Reshaping a nanobody against a plasmid stabilization protein

The starting design is a 115-residue nanobody, and its target is a plasmid stabilization system protein from Alphaproteobacteria. Every structure and binding outcome here is a computed prediction, with no laboratory measurement behind it.

Target sequence: MTPKAVIFTPEALQDISDIYDWISSQGGAAIAASYLTRLESYCLCFDLLPERGSLRHDLRKGLRVTSFERRITLTSVVTQTEVIFVRLFRRGRDWEALVRTETD

Starting nanobody: EVQLVESGGGLVQAGESLRLSCAASGSTSGIANWGWYRQPPGKQREGVAAIAIDDTALYAESVKGRFAISKANAKNTVYLQMNSLRPEDTAVYYCKVYANGRSYWGQGTQVTVSS

A model of the two together, with the target as the first chain:
Amino acid sequence: MTPKAVIFTPEALQDISDIYDWISSQGGAAIAASYLTRLESYCLCFDLLPERGSLRHDLRKGLRVTSFERRITLTSVVTQTEVIFVRLFRRGRDWEALVRTETD
Amino acid sequence: EVQLVESGGGLVQAGESLRLSCAASGSTSGIANWGWYRQPPGKQREGVAAIAIDDTALYAESVKGRFAISKANAKNTVYLQMNSLRPEDTAVYYCKVYANGRSYWGQGTQVTVSS
Repeated sequence: MTPKAVIFTPEALQDISDIYDWISSQGGAAIAASYLTRLESYCLCFDLLPERGSLRHDLRKGLRVTSFERRITLTSVVTQTEVIFVRLFRRGRDWEALVRTETD
Repeated sequence: EVQLVESGGGLVQAGESLRLSCAASGSTSGIANWGWYRQPPGKQREGVAAIAIDDTALYAESVKGRFAISKANAKNTVYLQMNSLRPEDTAVYYCKVYANGRSYWGQGTQVTVSS
């Protein structure tokens, strides 16, 4: 049995780009690059331990929600073979409202 | 290419401790995370613990509070301290790293916990 594949949706990849831009505008490119390196390393650990966070079936069936460094909300779903990061939201966004809108 | 060698397995009594080690060699500069998983007898492989580059550790619920993952970057080695062992912890334990878009794992080391 192999570890699950860690997948980022196109939307999650755009979220990562937006997070980089935000951090870079606040503290510079070196800080942003370091943060994204740590974020990526953390997300990749889900290949072994995919069932992280709290289940939020009320937002989307099977959706799991966790946080990274209390600054990024991570949303994911787990399949038989994959951990799929659906969206990533920086602190200060109304991520629940955004997720509810997208599931329509 | 990364090679992994586990050590430290053995036979112990319930309630005892073991410390597993996993030494990485080869192209180790690109390792993005380290982990341990296990295969209990007759069951599928399951994740046990993982550690990120900033030393953030994650654990399966079944081992949280009893096991501790750590790493020594200068030695390219990851450790699993297993305390308060139970018979259900009996398994082959595998070290795993994710590097350069690929997973690598070791040959496994047997841990047997007798009641």

Residues are numbered sequentially along each chain, not by an antibody scheme. The nanobody sits mainly on a helical stretch of the target, from Thr37 to Leu48. Its CDR1 meets target Ser41, Leu44 and Cys45, while CDR2 spreads from target Thr37 to Arg52. In CDR3, Tyr98 rests on target Leu44 and Lys96 forms a salt bridge with target Asp47. Framework Tyr37 lies against target Leu48.

Each candidate makes one replacement in the current lead, the best design so far, and is compared with it.

What does Ser103 to Arg do in CDR3?

Prediction: affinity increases, and this candidate becomes the current lead. Serine only grazes target Asp47, whereas arginine lies against target Pro3 and hydrogen bonds to the backbone of Pro3 and Lys4. Its length and hydrogen bond donors probably let it use backbone groups that serine cannot reach.

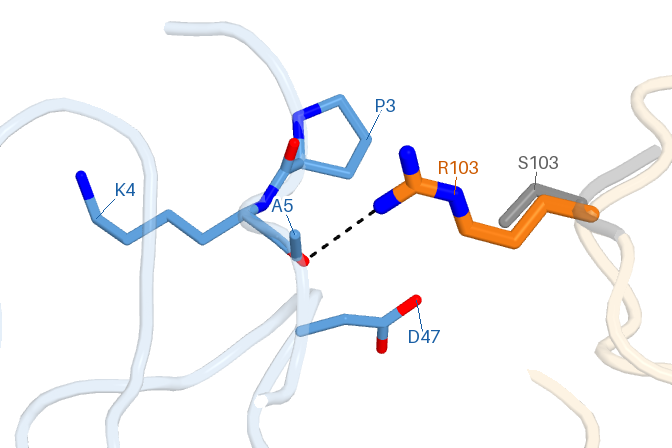
Ser103 to Arg beside target Pro3, Lys4, Ala5 and Asp47, with the old side chain in gray, the new one in orange and target residues in blue. The close-ups each come from a single predicted structure, whose polar contacts are dashed; the description keeps to bonds found in a majority of the models.

How does Gly101 to Arg fare in the same loop?

Prediction: affinity is essentially unchanged, so Gly101 stays. Neither residue holds a steady contact with the target. Nanobody Trp105 picks up a contact with target Pro3, without apparent benefit.

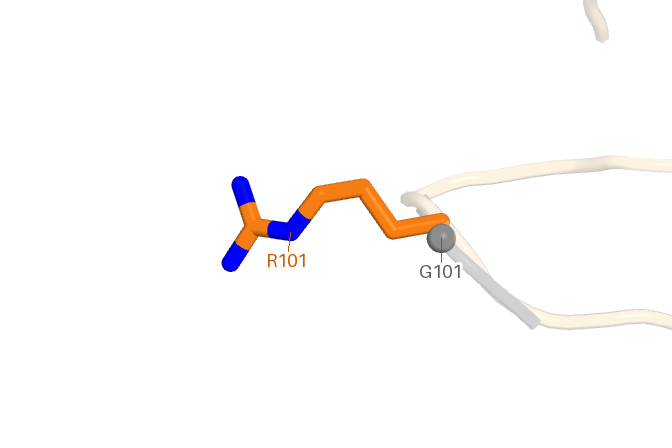
Gly101 to Arg, with no target residue near enough to be drawn.

What about Gly30 to Arg, in CDR1?

Prediction: the candidate outperforms the current lead in silico and takes its place. Neither glycine nor arginine touches the target steadily, so the contacts leave this gain unexplained.

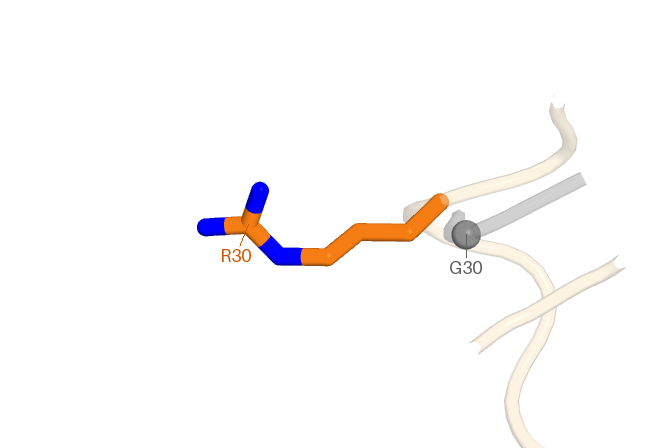
Gly30 to Arg, with no target residue within drawing range.

What follows from Thr56 to Ile in CDR2?

Prediction: the replacement is tolerated but brings no clear gain, and is not kept. Threonine rests on target Tyr42, and isoleucine adds a contact with target Phe68. A nonpolar side chain is a natural partner for these aromatic rings, yet the added contact seems to count for little.

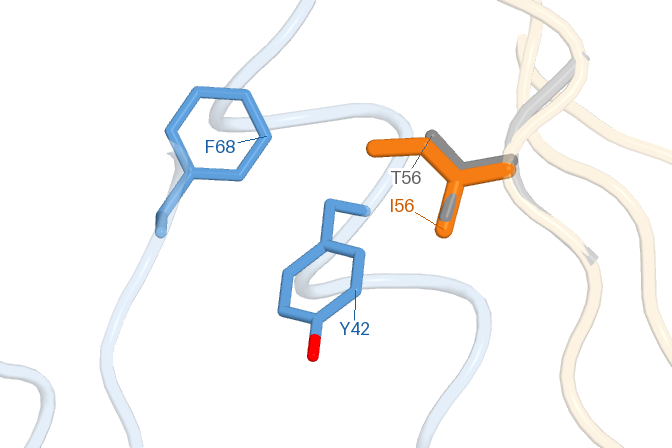
Thr56 to Ile with target Tyr42 and Phe68.

How does CDR2 respond to Ala52 to Ser?

Prediction: affinity is lower, and alanine stays. Both residues sit against target Ser41, and nanobody Leu58 gains a contact with target Phe46. The new hydroxyl finds no hydrogen bond on the target, so it may pay for shedding water without getting anything back.

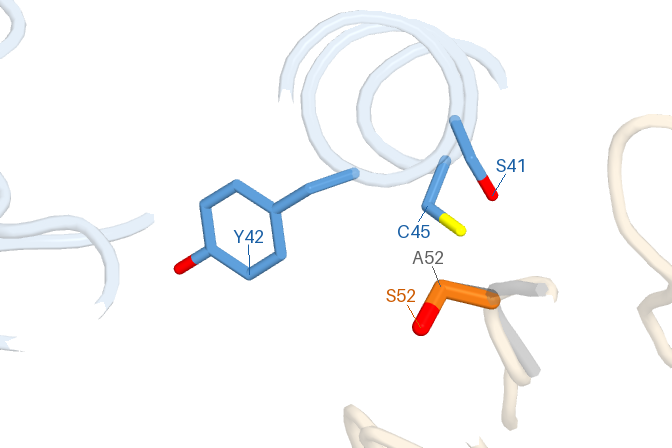
Ala52 to Ser with target Ser41, Tyr42 and Cys45.

What happens with Ala50 to Phe, also in CDR2?

Prediction: the replacement is severely damaging and is discarded. Alanine fits against target Cys45. With phenylalanine the nanobody adopts a different pose, in which the ring meets target Ser17, Tyr20 and Leu36. The likely reason is that the original interface has no room for it.

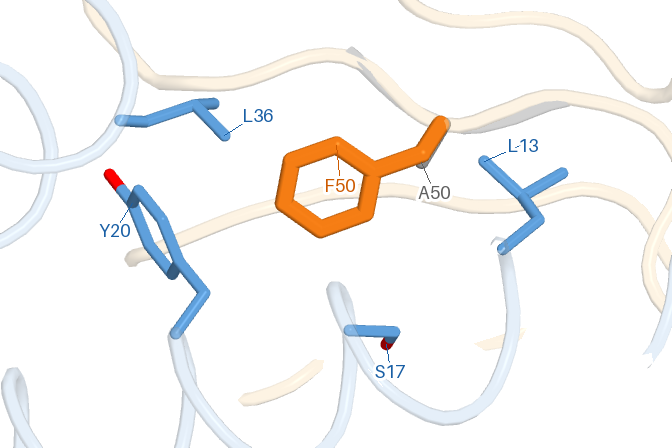
Ala50 to Phe, with the old binder laid onto the new pose, near target Leu13, Ser17, Tyr20 and Leu36.

Where does Tyr59 to Val, at the far end of CDR2, leave the design?

Prediction: it underperforms in silico, so tyrosine remains. Both residues make a backbone hydrogen bond to target Arg52, and the contacts do not account for the decline. The aromatic ring may help support the nanobody's own structure.

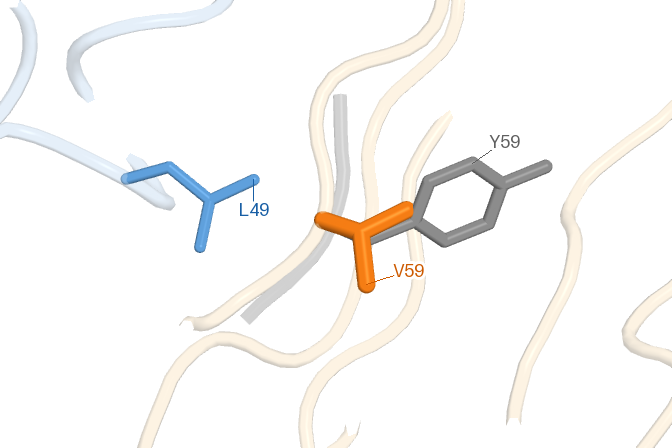
Tyr59 to Val with target Leu49.

What is the effect of Tyr98 to Glu in CDR3?

Prediction: affinity decreases sharply, and the current lead stands. Glutamate still touches target Leu44, as tyrosine does, but brings a negative charge close to target Asp47. Nanobody Asn33 also loses its hydrogen bond to the backbone of target Ser41. Charge repulsion and poorer cover for the leucine plausibly both contribute.

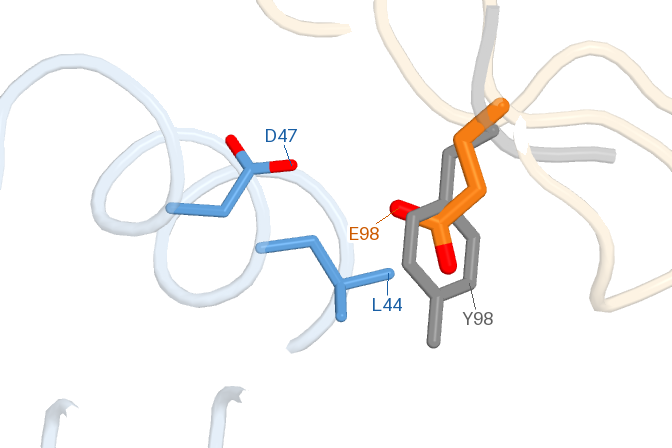
Tyr98 to Glu with target Leu44 and Asp47.

How does Asn33 to Asp play out in CDR1?

Prediction: binding is greatly diminished, and asparagine is retained. In the current lead it lies against target Cys45 and hydrogen bonds to the backbone of target Ser41. The aspartate candidate yields no reliable pose, so its contacts cannot be read. Aspartate has nearly the same shape, but lacks the amide donor and would probably bury a charge against the helix.

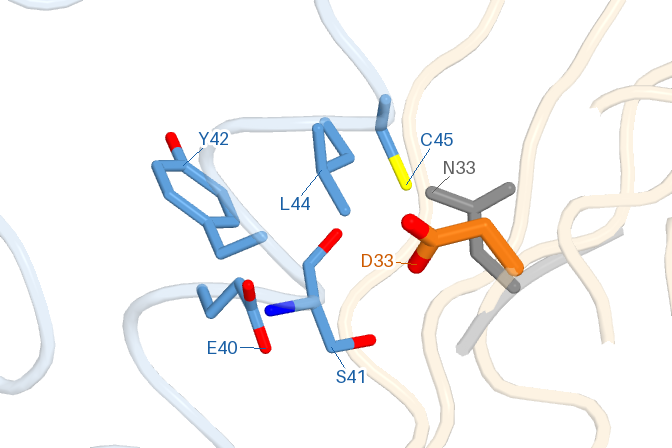
Asn33 to Asp, laid onto the earlier design's pose, with target Glu40, Ser41, Tyr42, Leu44 and Cys45.

What comes of Arg103 to Ser, which restores the starting residue in CDR3?

Prediction: affinity decreases, and arginine stays. In the current lead, it hydrogen bonds to the backbone of target Lys4 and forms a salt bridge with target Asp47. Serine gives up both and merely brushes Asp47. Elsewhere, nanobody Asn33 shifts its hydrogen bond from target Ser41 to Leu44, and Leu58 picks up target Phe46. The result supports arginine's value with Arg30 also present.

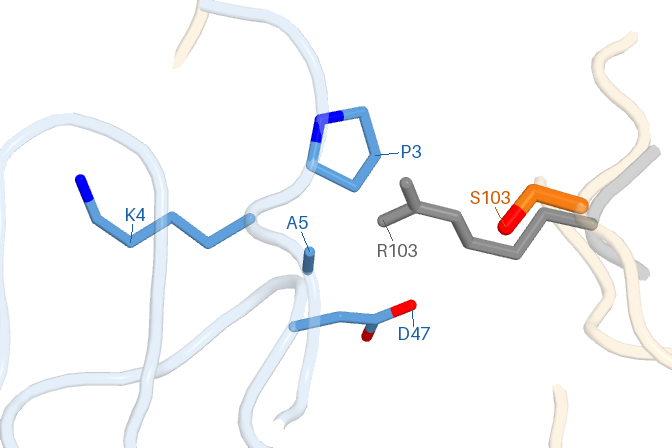
Arg103 to Ser with target Pro3, Lys4, Ala5 and Asp47.

What does Ile51 to Lys bring to CDR2?

Prediction: affinity is far lower, and the candidate is dropped. Either residue has only a glancing contact with target Cys45, so the interface offers no explanation. This position usually points into a nanobody's core, where a charge could unsettle the loop and its neighboring contact residues.

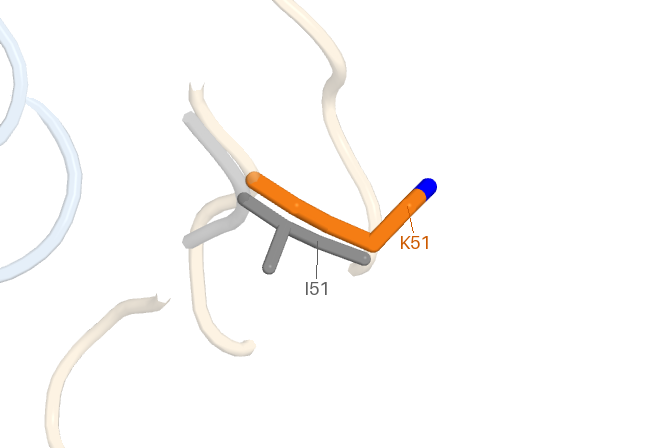
Ile51 to Lys, with no target residue close enough to show.

And Ala50 to Leu, next door?

Prediction: this candidate underperforms badly in silico, so Ala50 remains. The pose changes, and leucine meets target Leu13 and Ser17 in place of alanine's partner, Cys45. Together with phenylalanine, this suggests that the space over Cys45 is too tight for bulk, whether aromatic or aliphatic.

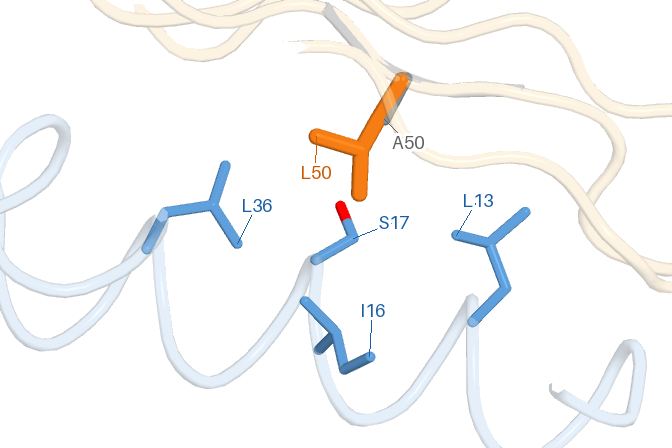
Ala50 to Leu, with the old binder laid onto the new pose, near target Leu13, Ile16, Ser17 and Leu36.

How does Ile53 to Met compare in CDR2?

Prediction: the replacement diminishes binding and is not adopted. Isoleucine covers target Thr37, Arg38 and Ser41. Methionine keeps the backbone hydrogen bond to Ser41 but lets go of Arg38. Nanobody Ala52 and Asp54 also lose their packing on target Ser41 and Arg38 respectively, although Leu58 gains target Phe46. The branched, stiffer isoleucine may seat the loop better.

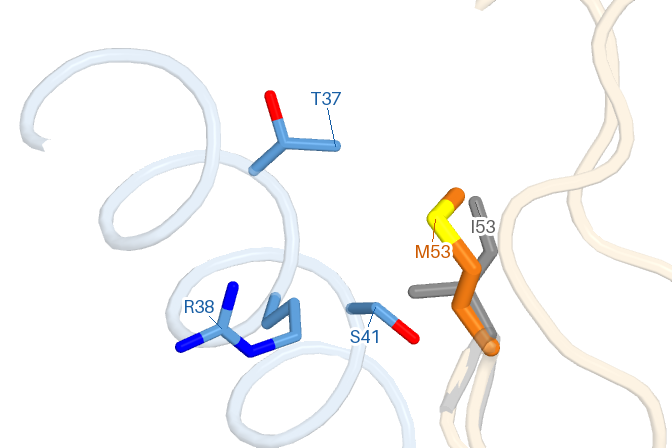
Ile53 to Met with target Thr37, Arg38 and Ser41.

What does Thr56 to Lys do in that loop?

Prediction: affinity holds about level, and threonine stays. Lysine keeps the contact with target Tyr42 and adds Phe68, while nanobody Leu58 gains target Phe46. With polar, nonpolar and positively charged residues faring alike, position 56 appears permissive.

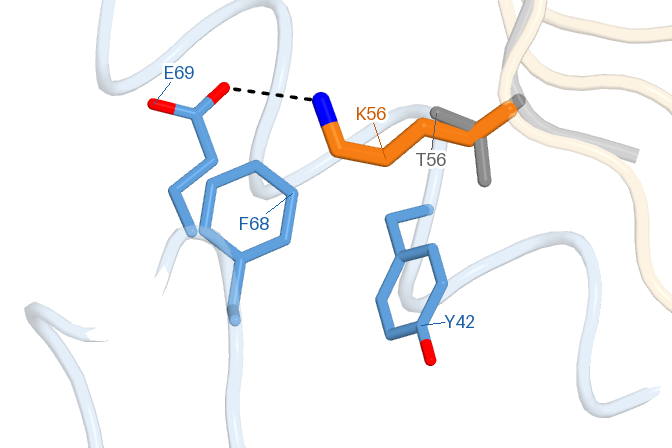
Thr56 to Lys with target Tyr42, Phe68 and Glu69.

How about Arg103 to Lys in CDR3?

Prediction: affinity is lower, so arginine is kept. Lysine makes the same hydrogen bond to the backbone of target Lys4 and the same salt bridge with target Asp47, so the contacts alone do not separate them. Arginine's broad guanidinium group may serve both partners with better geometry than a single amine.

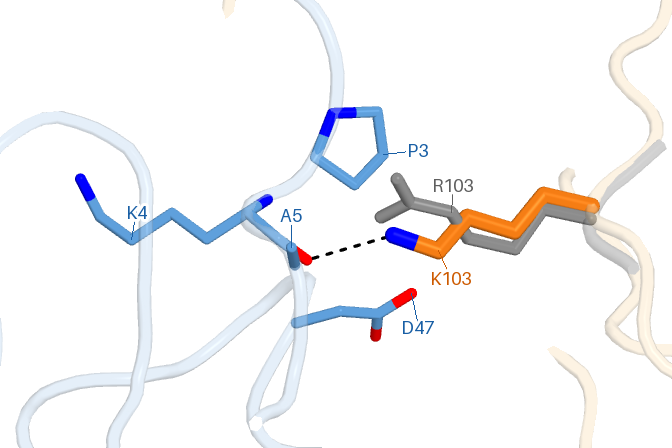
Arg103 to Lys with target Pro3, Lys4, Ala5 and Asp47.

What results from Ala32 to Leu in CDR1?

Prediction: the replacement is advantageous and joins the current lead. Alanine offers only a backbone hydrogen bond to target Ser41. Leucine preserves that bond and lays its side chain against target Glu40 and Ser41, probably covering helix surface that alanine leaves open.

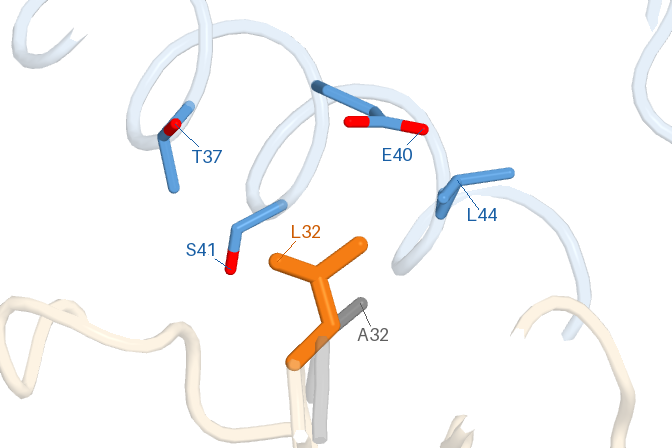
Ala32 to Leu with target Thr37, Glu40, Ser41 and Leu44.

What is the outcome of Asp54 to Ser in CDR2?

Prediction: the candidate underperforms in silico, and aspartate stays. Aspartate rests against target Arg38 but also sits near the like charge of target Glu69. Serine scarcely reaches either. Nanobody Leu32 loses its packing on target Ser41, while Ile53 gains target Thr37 and framework Arg45 gains a backbone hydrogen bond with target Met1. Contact with the positive Arg38 seems to be worth more than relief from Glu69.

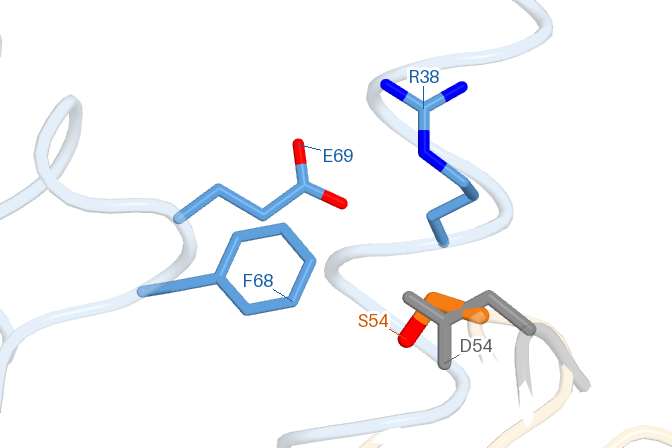
Asp54 to Ser with target Arg38, Phe68 and Glu69.

The best design overall carries Gly30 to Arg, Ala32 to Leu and Ser103 to Arg. Its predicted affinity is far higher than that of the starting nanobody, and its interface is modelled with confidence.

Final nanobody: EVQLVESGGGLVQAGESLRLSCAASGSTSRILNWGWYRQPPGKQREGVAAIAIDDTALYAESVKGRFAISKANAKNTVYLQMNSLRPEDTAVYYCKVYANGRRYWGQGTQVTVSS

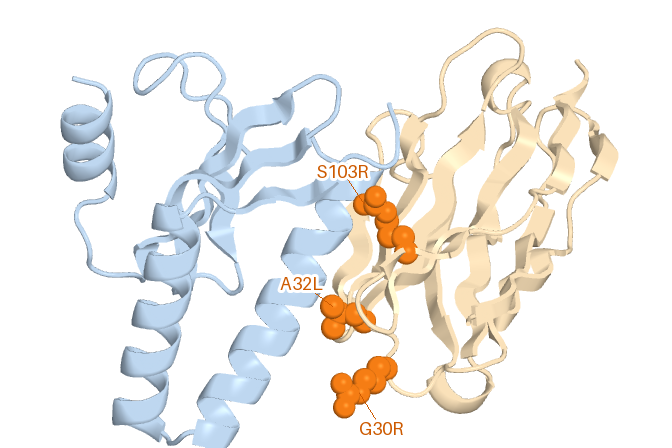
The whole final complex, with the target in pale blue, the nanobody in pale orange and the side chains that differ from the start as orange spheres.

For this target, the predictions favor a close fit along the helix. On the nanobody, that means leucine at 32 against target Glu40 and Ser41, a neutral amide at 33 for the Ser41 backbone, and small alanines at 50 and 52 over Cys45 and Ser41. Branched Ile53 and acidic Asp54 suit target Arg38, and aromatic Tyr98 suits target Leu44. Target Asp47 pairs with nanobody Lys96 and Arg103, with arginine preferred at 103, where it also reaches the target's N-terminal backbone. Nanobody Tyr37 and Leu58 add nonpolar contacts, though neither is varied here.

The predictions also favor Arg30, Ile51 and Tyr59, for reasons the contacts do not reveal, and leave some freedom at 56 and 101. They argue against bulk at 50, a hydroxyl at 52, lysine at 51, and negative charge at 33 or 98.